Reading a nanobody interface on a DUF59 protein

The binder covers a patch of strands and one loop on a DUF59 domain-containing protein from Thermoprotei. Hydrophobic side chains lie along the strands among acidic and basic ones, and the loop is acidic. The binder is a 115-residue nanobody, numbered sequentially along its chain rather than by an antibody scheme.

Target: MTENRKTGRYRIFNTEIRKILRDATKIYNKYRSPEANAKILRIEDEILIVRFDGSFCETCGINDWIDDFRYQLMNMGINTEIKEIIEVDESSRIAVFRIKSFENN

Starting binder: QVQLVESGGALVQPGGSLRLSCAASGFTVSTNSVRWYRQAPGKEREWVAGMYSEVNVISYEDSVKGRFTISRDDARNTVYLQMNSLKPEDTAVYYCNVNVGGGYWGQGTQVTVSS

Folding the sequences together gives this model.
Amino acid sequence: MTENRKTGRYRIFNTEIRKILRDATKIYNKYRSPEANAKILRIEDEILIVRFDGSFCETCGINDWIDDFRYQLMNMGINTEIKEIIEVDESSRIAVFRIKSFENN
Amino acid sequence: QVQLVESGGALVQPGGSLRLSCAASGFTVSTNSVRWYRQAPGKEREWVAGMYSEVNVISYEDSVKGRFTISRDDARNTVYLQMNSLKPEDTAVYYCNVNVGGGYWGQGTQVTVSS
Repeated sequence: MTENRKTGRYRIFNTEIRKILRDATKIYNKYRSPEANAKILRIEDEILIVRFDGSFCETCGINDWIDDFRYQLMNMGINTEIKEIIEVDESSRIAVFRIKSFENN
Repeated sequence: QVQLVESGGALVQPGGSLRLSCAASGFTVSTNSVRWYRQAPGKEREWVAGMYSEVNVISYEDSVKGRFTISRDDARNTVYLQMNSLKPEDTAVYYCNVNVGGGYWGQGTQVTVSS
């Protein structure tokens, strides 16, 4: 039955997580800019899509710069895994994260 | 009124292929994200693939990557899941899902992979 499509777990999850995700983005950018700047493009339940811009794309360490965002989320109680890293152009990447768990506000 | 109708589920042999369809009404698939989930007996519903049209991103669960392909037909307002190299562990009810002012699910279509 499709009537269960609005059960509360997904909505509560999205509300609390959205604030933490935006705070994590601000912290990442404070310490990694101008070499890398993260911008959340989409939060869709357990899927988080983030654009990363910067000169980090000219390095050998692209995955490490993106993984630093995953560690920032982990430190704030959100455990994720990286599903995709998509090249947009020479200075931009899109990373798709899957949220595995969330531990407290 | 938002509706999603899945179809195309069947019984197939291991190694076989199926194409699932998710016919949408009440929203447009070209401007909204549509995802595929599946639920095997006794297991939690799990994300399989997503077409995140707002940002032009497609992503897959690791276990189906390279075997499943999500696509859409804007004229028919329909999203597809092409499933190749099917394995017994792909046996599940497959659902499509959209978030447009709330989460909406279809009723699902049964895929059974068995010899």

All structures and binding changes here are computed, and none is confirmed by measurement.

At the start, the binder's CDR2 lies across target L41, I47, I49, I86 and V96. Binder R35, Y37 and N99 meet the acidic run of target E44, D45 and E46, while framework charges pair with target K83, E84 and R98. Each round modifies the current lead, the best design so far, and is compared with it.

Round 1. The S33W, G101Q and G103Q substitutions are predicted to reduce affinity sharply. Binder S33 only grazes target R42 and E44, and the glycines skim the target's N-terminal segment. The variant has no reliable pose, so its contacts are unknown. Replacing small residues with larger ones may crowd the interface or restrict CDR3.

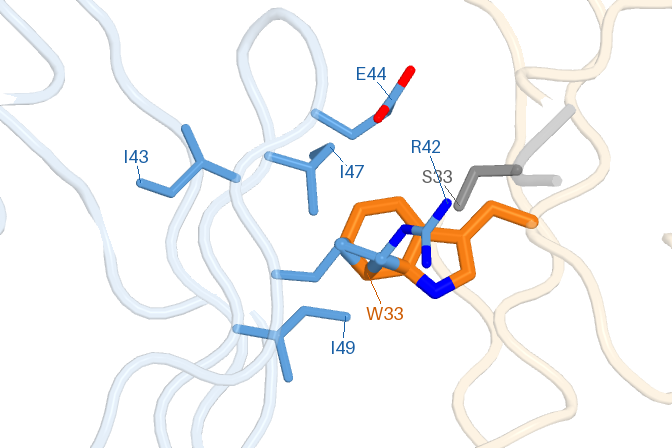
S33W near target R42, E44, I47 and I49, with the old side chain gray, the new one orange and target residues blue. Throughout, dashed lines are the polar contacts of just the one model drawn; the text follows the consensus of the predictions, so the two can differ.

Round 2. For S33N, Y52Q and N97F, the predicted outcome against the current lead is a large loss. Binder Y52 rests against target E44, I47 and I49, whereas S33 and N97 are peripheral. The complex cannot be modelled with confidence. Glutamine is a poor stand-in for a ring against isoleucines, though the other substitutions may contribute.

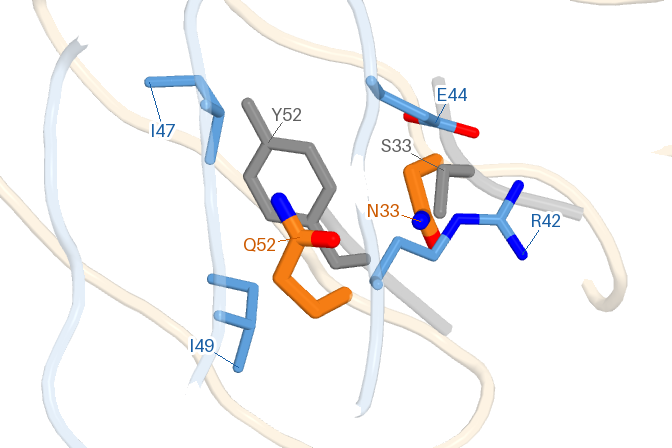
Y52Q and S33N with target R42, E44, I47 and I49.

Round 3. If the binder is given R35K and V57R, it will likely bind much worse. Binder R35 forms a salt bridge with target D45, and V57 sits against target I49 and I86. No convincing pose emerges. Lysine preserves the charge at 35, so the stronger suspect is the long, charged arginine on a hydrophobic patch.

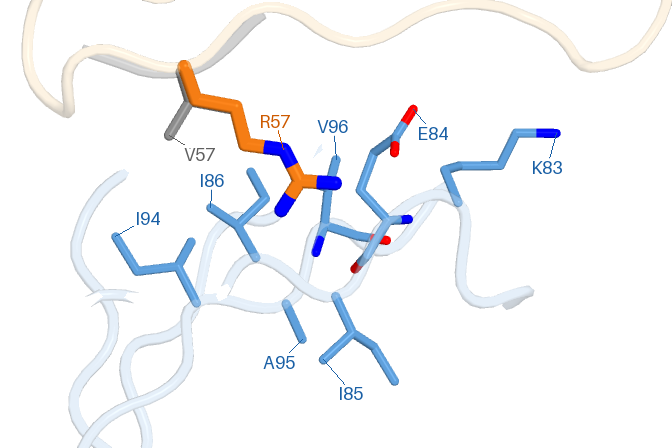
V57R laid onto the earlier design's pose, with target E84, I86, I94 and V96.

Round 4. With S33T and N97H, the binder is predicted to bind less tightly. The original side chains just brush the target, S33 at R42 and E44, and N97 at D45. Both replacements are modestly larger, and the pose becomes uncertain. The old contacts are too light to explain the loss.

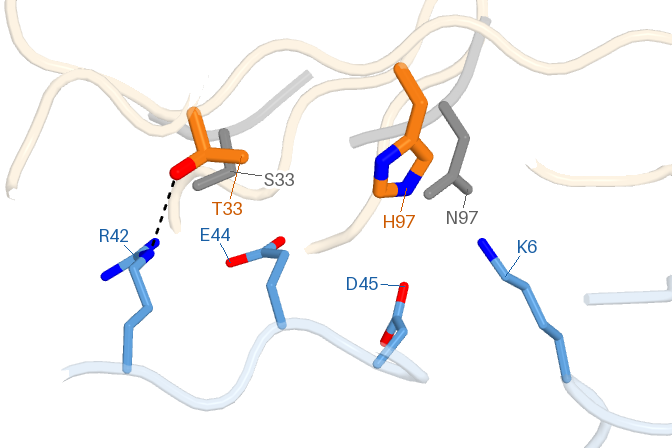
S33T and N97H with target K6, R42, E44 and D45.

Round 5. The R35K, Y52F and Y104Q substitutions greatly enhance predicted affinity. Binder K35 keeps the salt bridge to target D45 and adds one to E44, which binder S33 now also leans against. F52 touches the same target residues as tyrosine did, and position 104 makes no lasting contact before or after. Lysine's fit between the carboxylates is a plausible explanation, but it is not tested alone. This variant becomes the current lead, carrying all three substitutions.

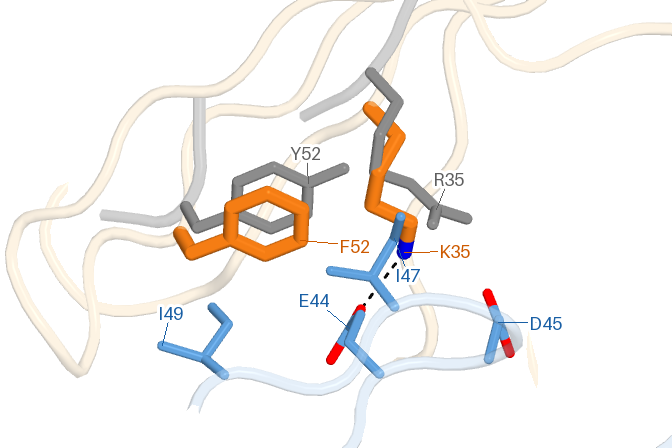
Y52F and R35K with target E44, D45, I47 and I49.

Round 6. The computed outcome for K35R and V55Y is a large loss. Binder R35 retains the salt bridges and adds a hydrogen bond to the backbone of target E44. Y55 keeps valine's contacts with target L41 and I49, reaches R42 and hydrogen-bonds to the L41 backbone. However, binder S33 and F52 stop packing against target E44, binder E54 stops packing against target R42, and binder D62 approaches the like-charged target E81. The larger side chains may win their contacts at their neighbors' expense.

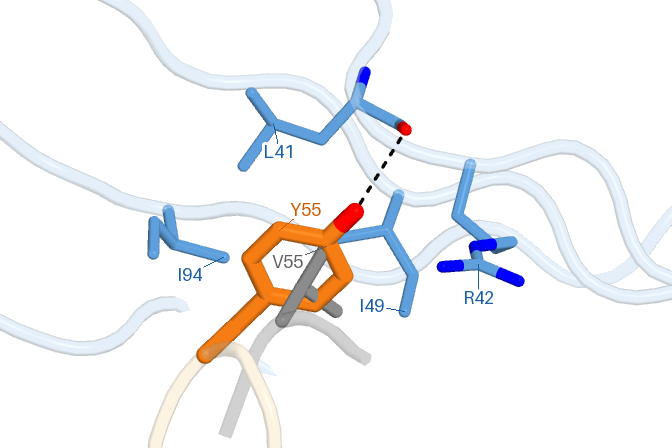
V55Y with target L41, R42, I49 and I94.

Round 7. Given S33K, E54S and N97W, the binder will likely bind far worse. Serine cannot maintain binder E54's salt bridge to target R42, and lysine at 33 would bring positive charge near that arginine. Tryptophan also adds bulk near target D45. Without a dependable pose, these remain possibilities.

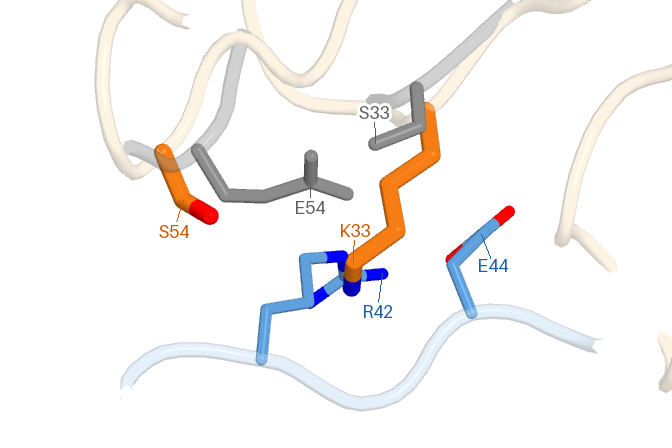
S33K and E54S laid onto the earlier design's pose, with target R42 and E44.

Round 8. With F52L and E54N, the modelled binder appears to bind much less tightly, and its placement is unresolved. Leucine is hydrophobic but lacks the flat face that binder F52 presents to target I47 and I49. Asparagine removes a repulsion from target E44 but also the charge that pairs with target R42. Either could be responsible.

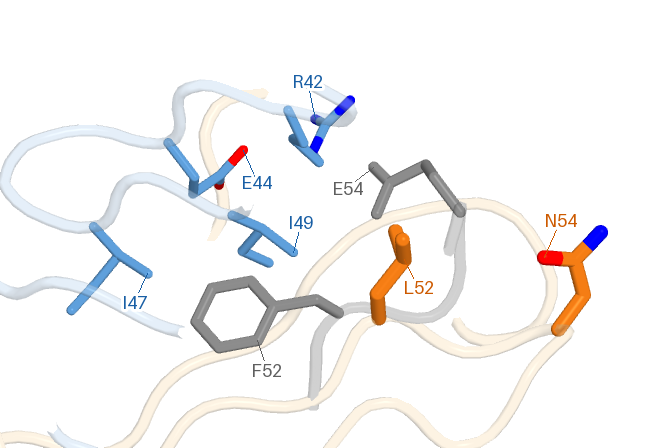
F52L and E54N laid onto the earlier design's pose, with target R42, E44, I47 and I49.

Round 9. The F52Y and G103E substitutions are predicted to enhance affinity. The restored tyrosine contacts target E44, I47 and I49 just as phenylalanine does. Binder G103 grazes target K6, while E103 has no steady partner. Elsewhere, binder W47 gains packing against target R98. The contacts do not reveal which substitution helps. Both go forward in the current lead, alongside K35 and Q104.

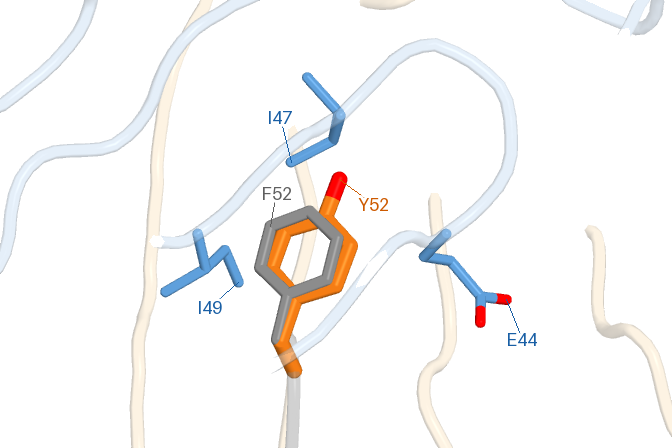
F52Y with target E44, I47 and I49.

Round 10. For Y52V, S59T and E103R, the prediction is a large loss. The pose shifts. Binder V52 keeps target I49 but loses E44 and I47, and T59 keeps target V96 but loses serine's hydrogen bond and packing with E84. The hydrogen bonds from binder S33 to target R42 and from binder K65 to the target K83 backbone also disappear. Binder R103 forms salt bridges with target D45 and E46, evidently without making up the difference.

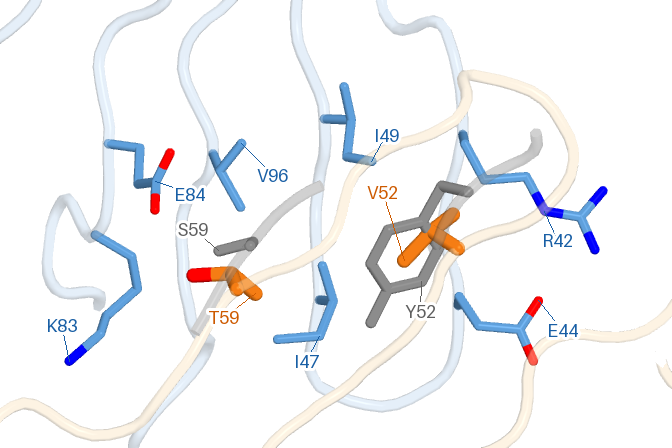
Y52V and S59T with target E44, I47, I49, E84 and V96.

Round 11. If the binder receives K35R, V55Y and E103S, it is expected to bind much worse. The pair from round 6 returns, this time without a trustworthy pose. Since binder E103 has no steady target contact, suspicion falls on the larger side chains at 35, facing target E44 and D45, and at 55, facing target L41 and I49.

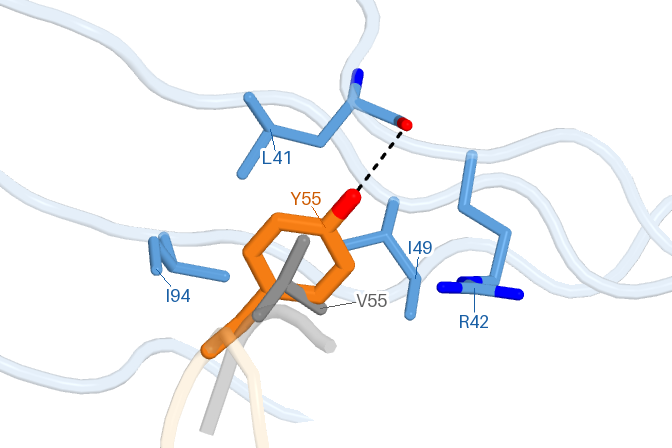
V55Y with target L41, R42, I49 and I94.

Round 12. With V57L and N99G, predicted binding is much weaker. The binder shifts, and L57 touches target I47 instead of valine's partners I49, I86 and I94. Glycine cannot make N99's side-chain hydrogen bonds and loses the bonding to target E44 and D45. Binder Y37 also loses its hydrogen bond to target E46, and binder K65 its bond to the target K83 backbone. A changed hydrophobic shape and a missing polar anchor could each move the binder.

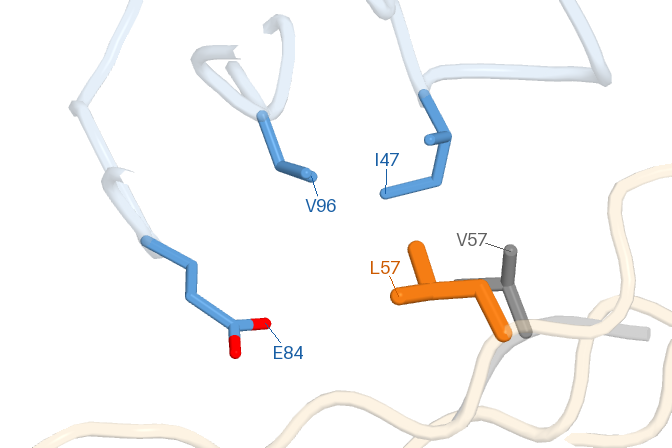
V57L with target I47, E84 and V96, the old binder laid onto the new pose.

Round 13. The S33N and K35H substitutions strongly reduce computed affinity, leaving no well-defined pose. In the current lead, binder S33 hydrogen-bonds to target R42, and K35 pairs with target E44 and D45. Histidine is shorter than lysine and mostly uncharged at neutral pH, so it probably cannot keep those salt bridges. Asparagine may also fit poorly in serine's place.

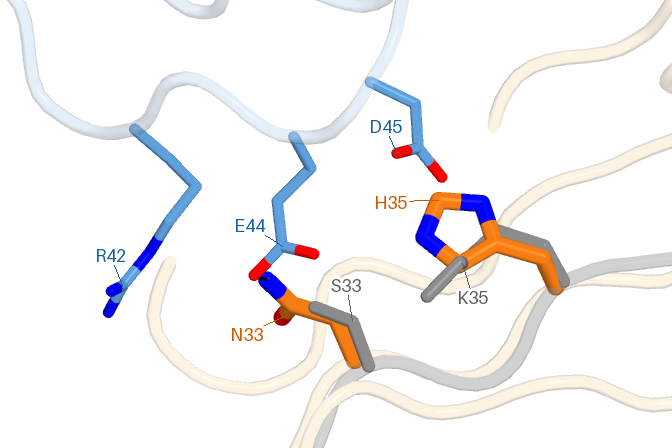
K35H and S33N with target R42, E44 and D45.

Round 14. The predicted outcome for V55Y and E103S is a large loss. Binder Y55 again hydrogen-bonds to the backbone of target L41 and reaches R42, but gives up I49. Binder S33 loses its hydrogen bond to target R42, and binder E54 its packing there, although binder W47 gains contact with target E46. Position 103 has no steady partner either way. With K35 intact, tyrosine at 55 is the likelier cause, perhaps by displacing its neighbors from target R42.

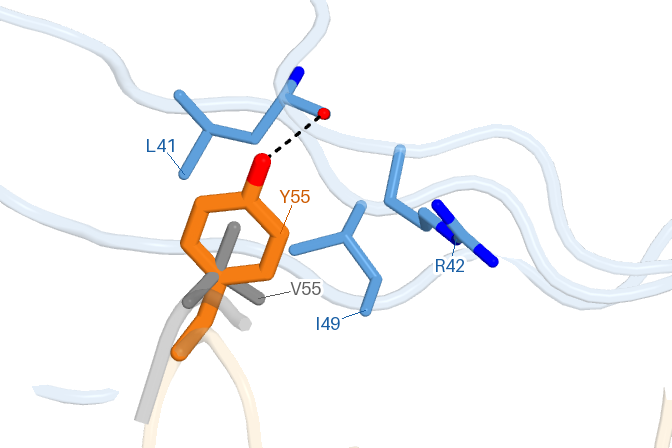
V55Y with target L41, R42 and I49.

Round 15. Given S59H, N97P and E103Q, the binder will likely bind far worse. Binder H59 keeps serine's contacts with target E84 and V96 and adds K83, while Q103 hydrogen-bonds to target D45. Yet binder K65 loses its bond to the target K83 backbone, and binder E54 its packing on target R42. P97 gives up a faint contact with target D45 and might distort the base of CDR3, an effect these contacts cannot establish.

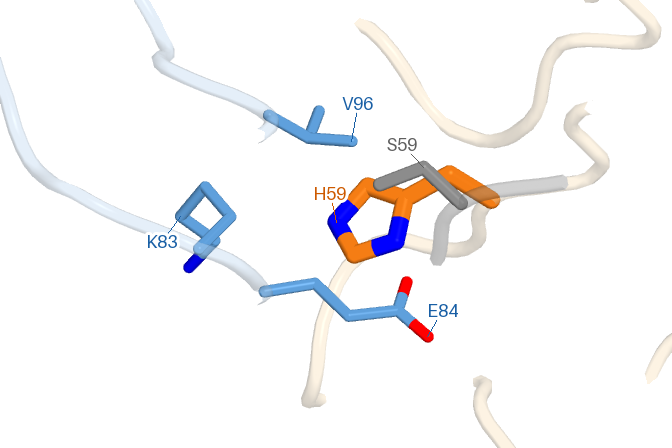
S59H with target K83, E84 and V96.

Round 16. With Y52K and N97R, the binder is predicted to bind much less tightly and has no reliable placement. Positive charge might seem suited to target E44 and D45, near these binder positions. But Y52 also covers target I47 and I49, which lysine would probably do poorly, and arginine at 97 may crowd the existing polar contacts.

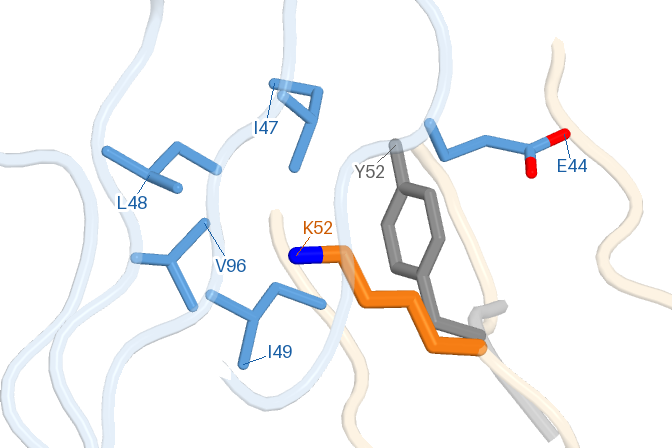
Y52K laid onto the earlier design's pose, with target E44, I47, I49 and V96.

Round 17. The E54R and S59G substitutions are expected to reduce affinity greatly. Arginine at 54 would face target R42 with a like charge, and glycine removes the hydroxyl that binder S59 offers target E84. The pose is uncertain, so neither effect can be confirmed.

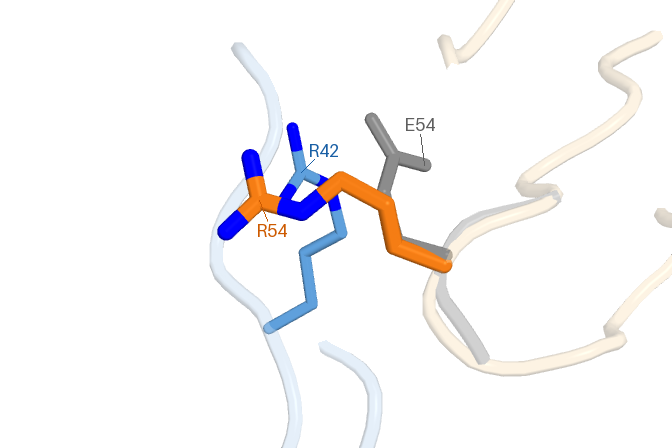
E54R laid onto the earlier design's pose, with target R42.

Round 18. For I58M and S59K, the computed outcome is a large loss, with no credible pose. Binder I58 hardly touches the target, whereas S59 fits against target E84 and V96. Lysine complements the glutamate's charge, but may be too long here and would lie near target K83.

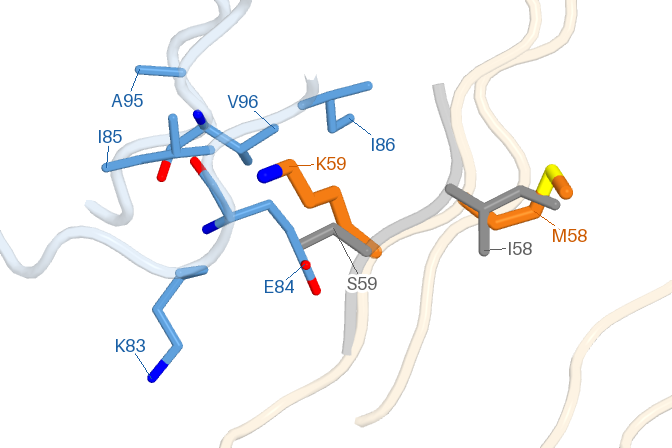
S59K and I58M laid onto the earlier design's pose, with target K83, E84, I86 and V96.

Round 19. If the binder is given V55N, S59E and E103L, it will likely bind much worse. The model settles on no clear pose. Asparagine would put a polar group against target L41 and I49, and glutamate at 59 would probably repel target E84. Position 103 has no steady contact to lose.

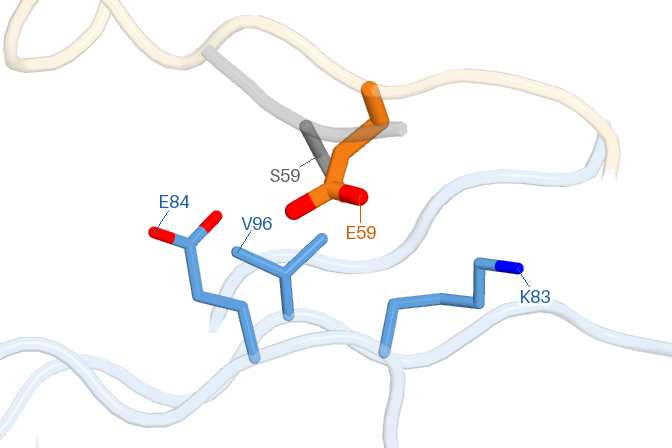
S59E with target K83, E84 and V96.

The best design overall comes from round 9. It differs from the start by R35K, G103E and Y104Q, has a confidently modelled interface, and is predicted to bind far better.

Final binder: QVQLVESGGALVQPGGSLRLSCAASGFTVSTNSVKWYRQAPGKEREWVAGMYSEVNVISYEDSVKGRFTISRDDARNTVYLQMNSLKPEDTAVYYCNVNVGGEQWGQGTQVTVSS

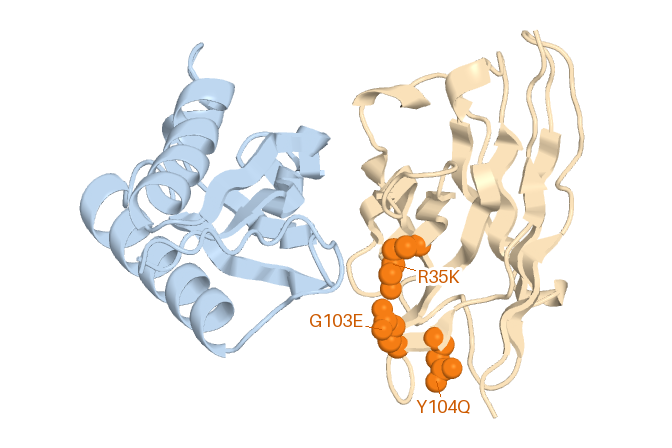
The final complex, target pale blue and binder pale orange, with side chains that differ from the start as orange spheres.

Every round combines substitutions, so preferences at single positions are inferences. Against the target's acidic E44, D45 and E46, the predictions favor lysine at binder position 35, supported by hydrogen bonds from Y37 and N99. Over the hydrophobic strands, they favor an aromatic ring at 52 on target I47 and I49, and compact valines at 55 and 57 against target L41, I49, I86 and I94. Target R42 is best matched by binder E54 and a small S33, and target E84 by serine at 59. The framework residues W47, Y60, D62 and K65, never varied, complete the interface around target K83, E84 and R98.

The predictions disfavor enlarging binder positions 33, 55, 57 or 59, replacing N97, losing the ring at 52, or removing the charge at 35 or 54. They also disfavor new contacts that come at the cost of this existing network.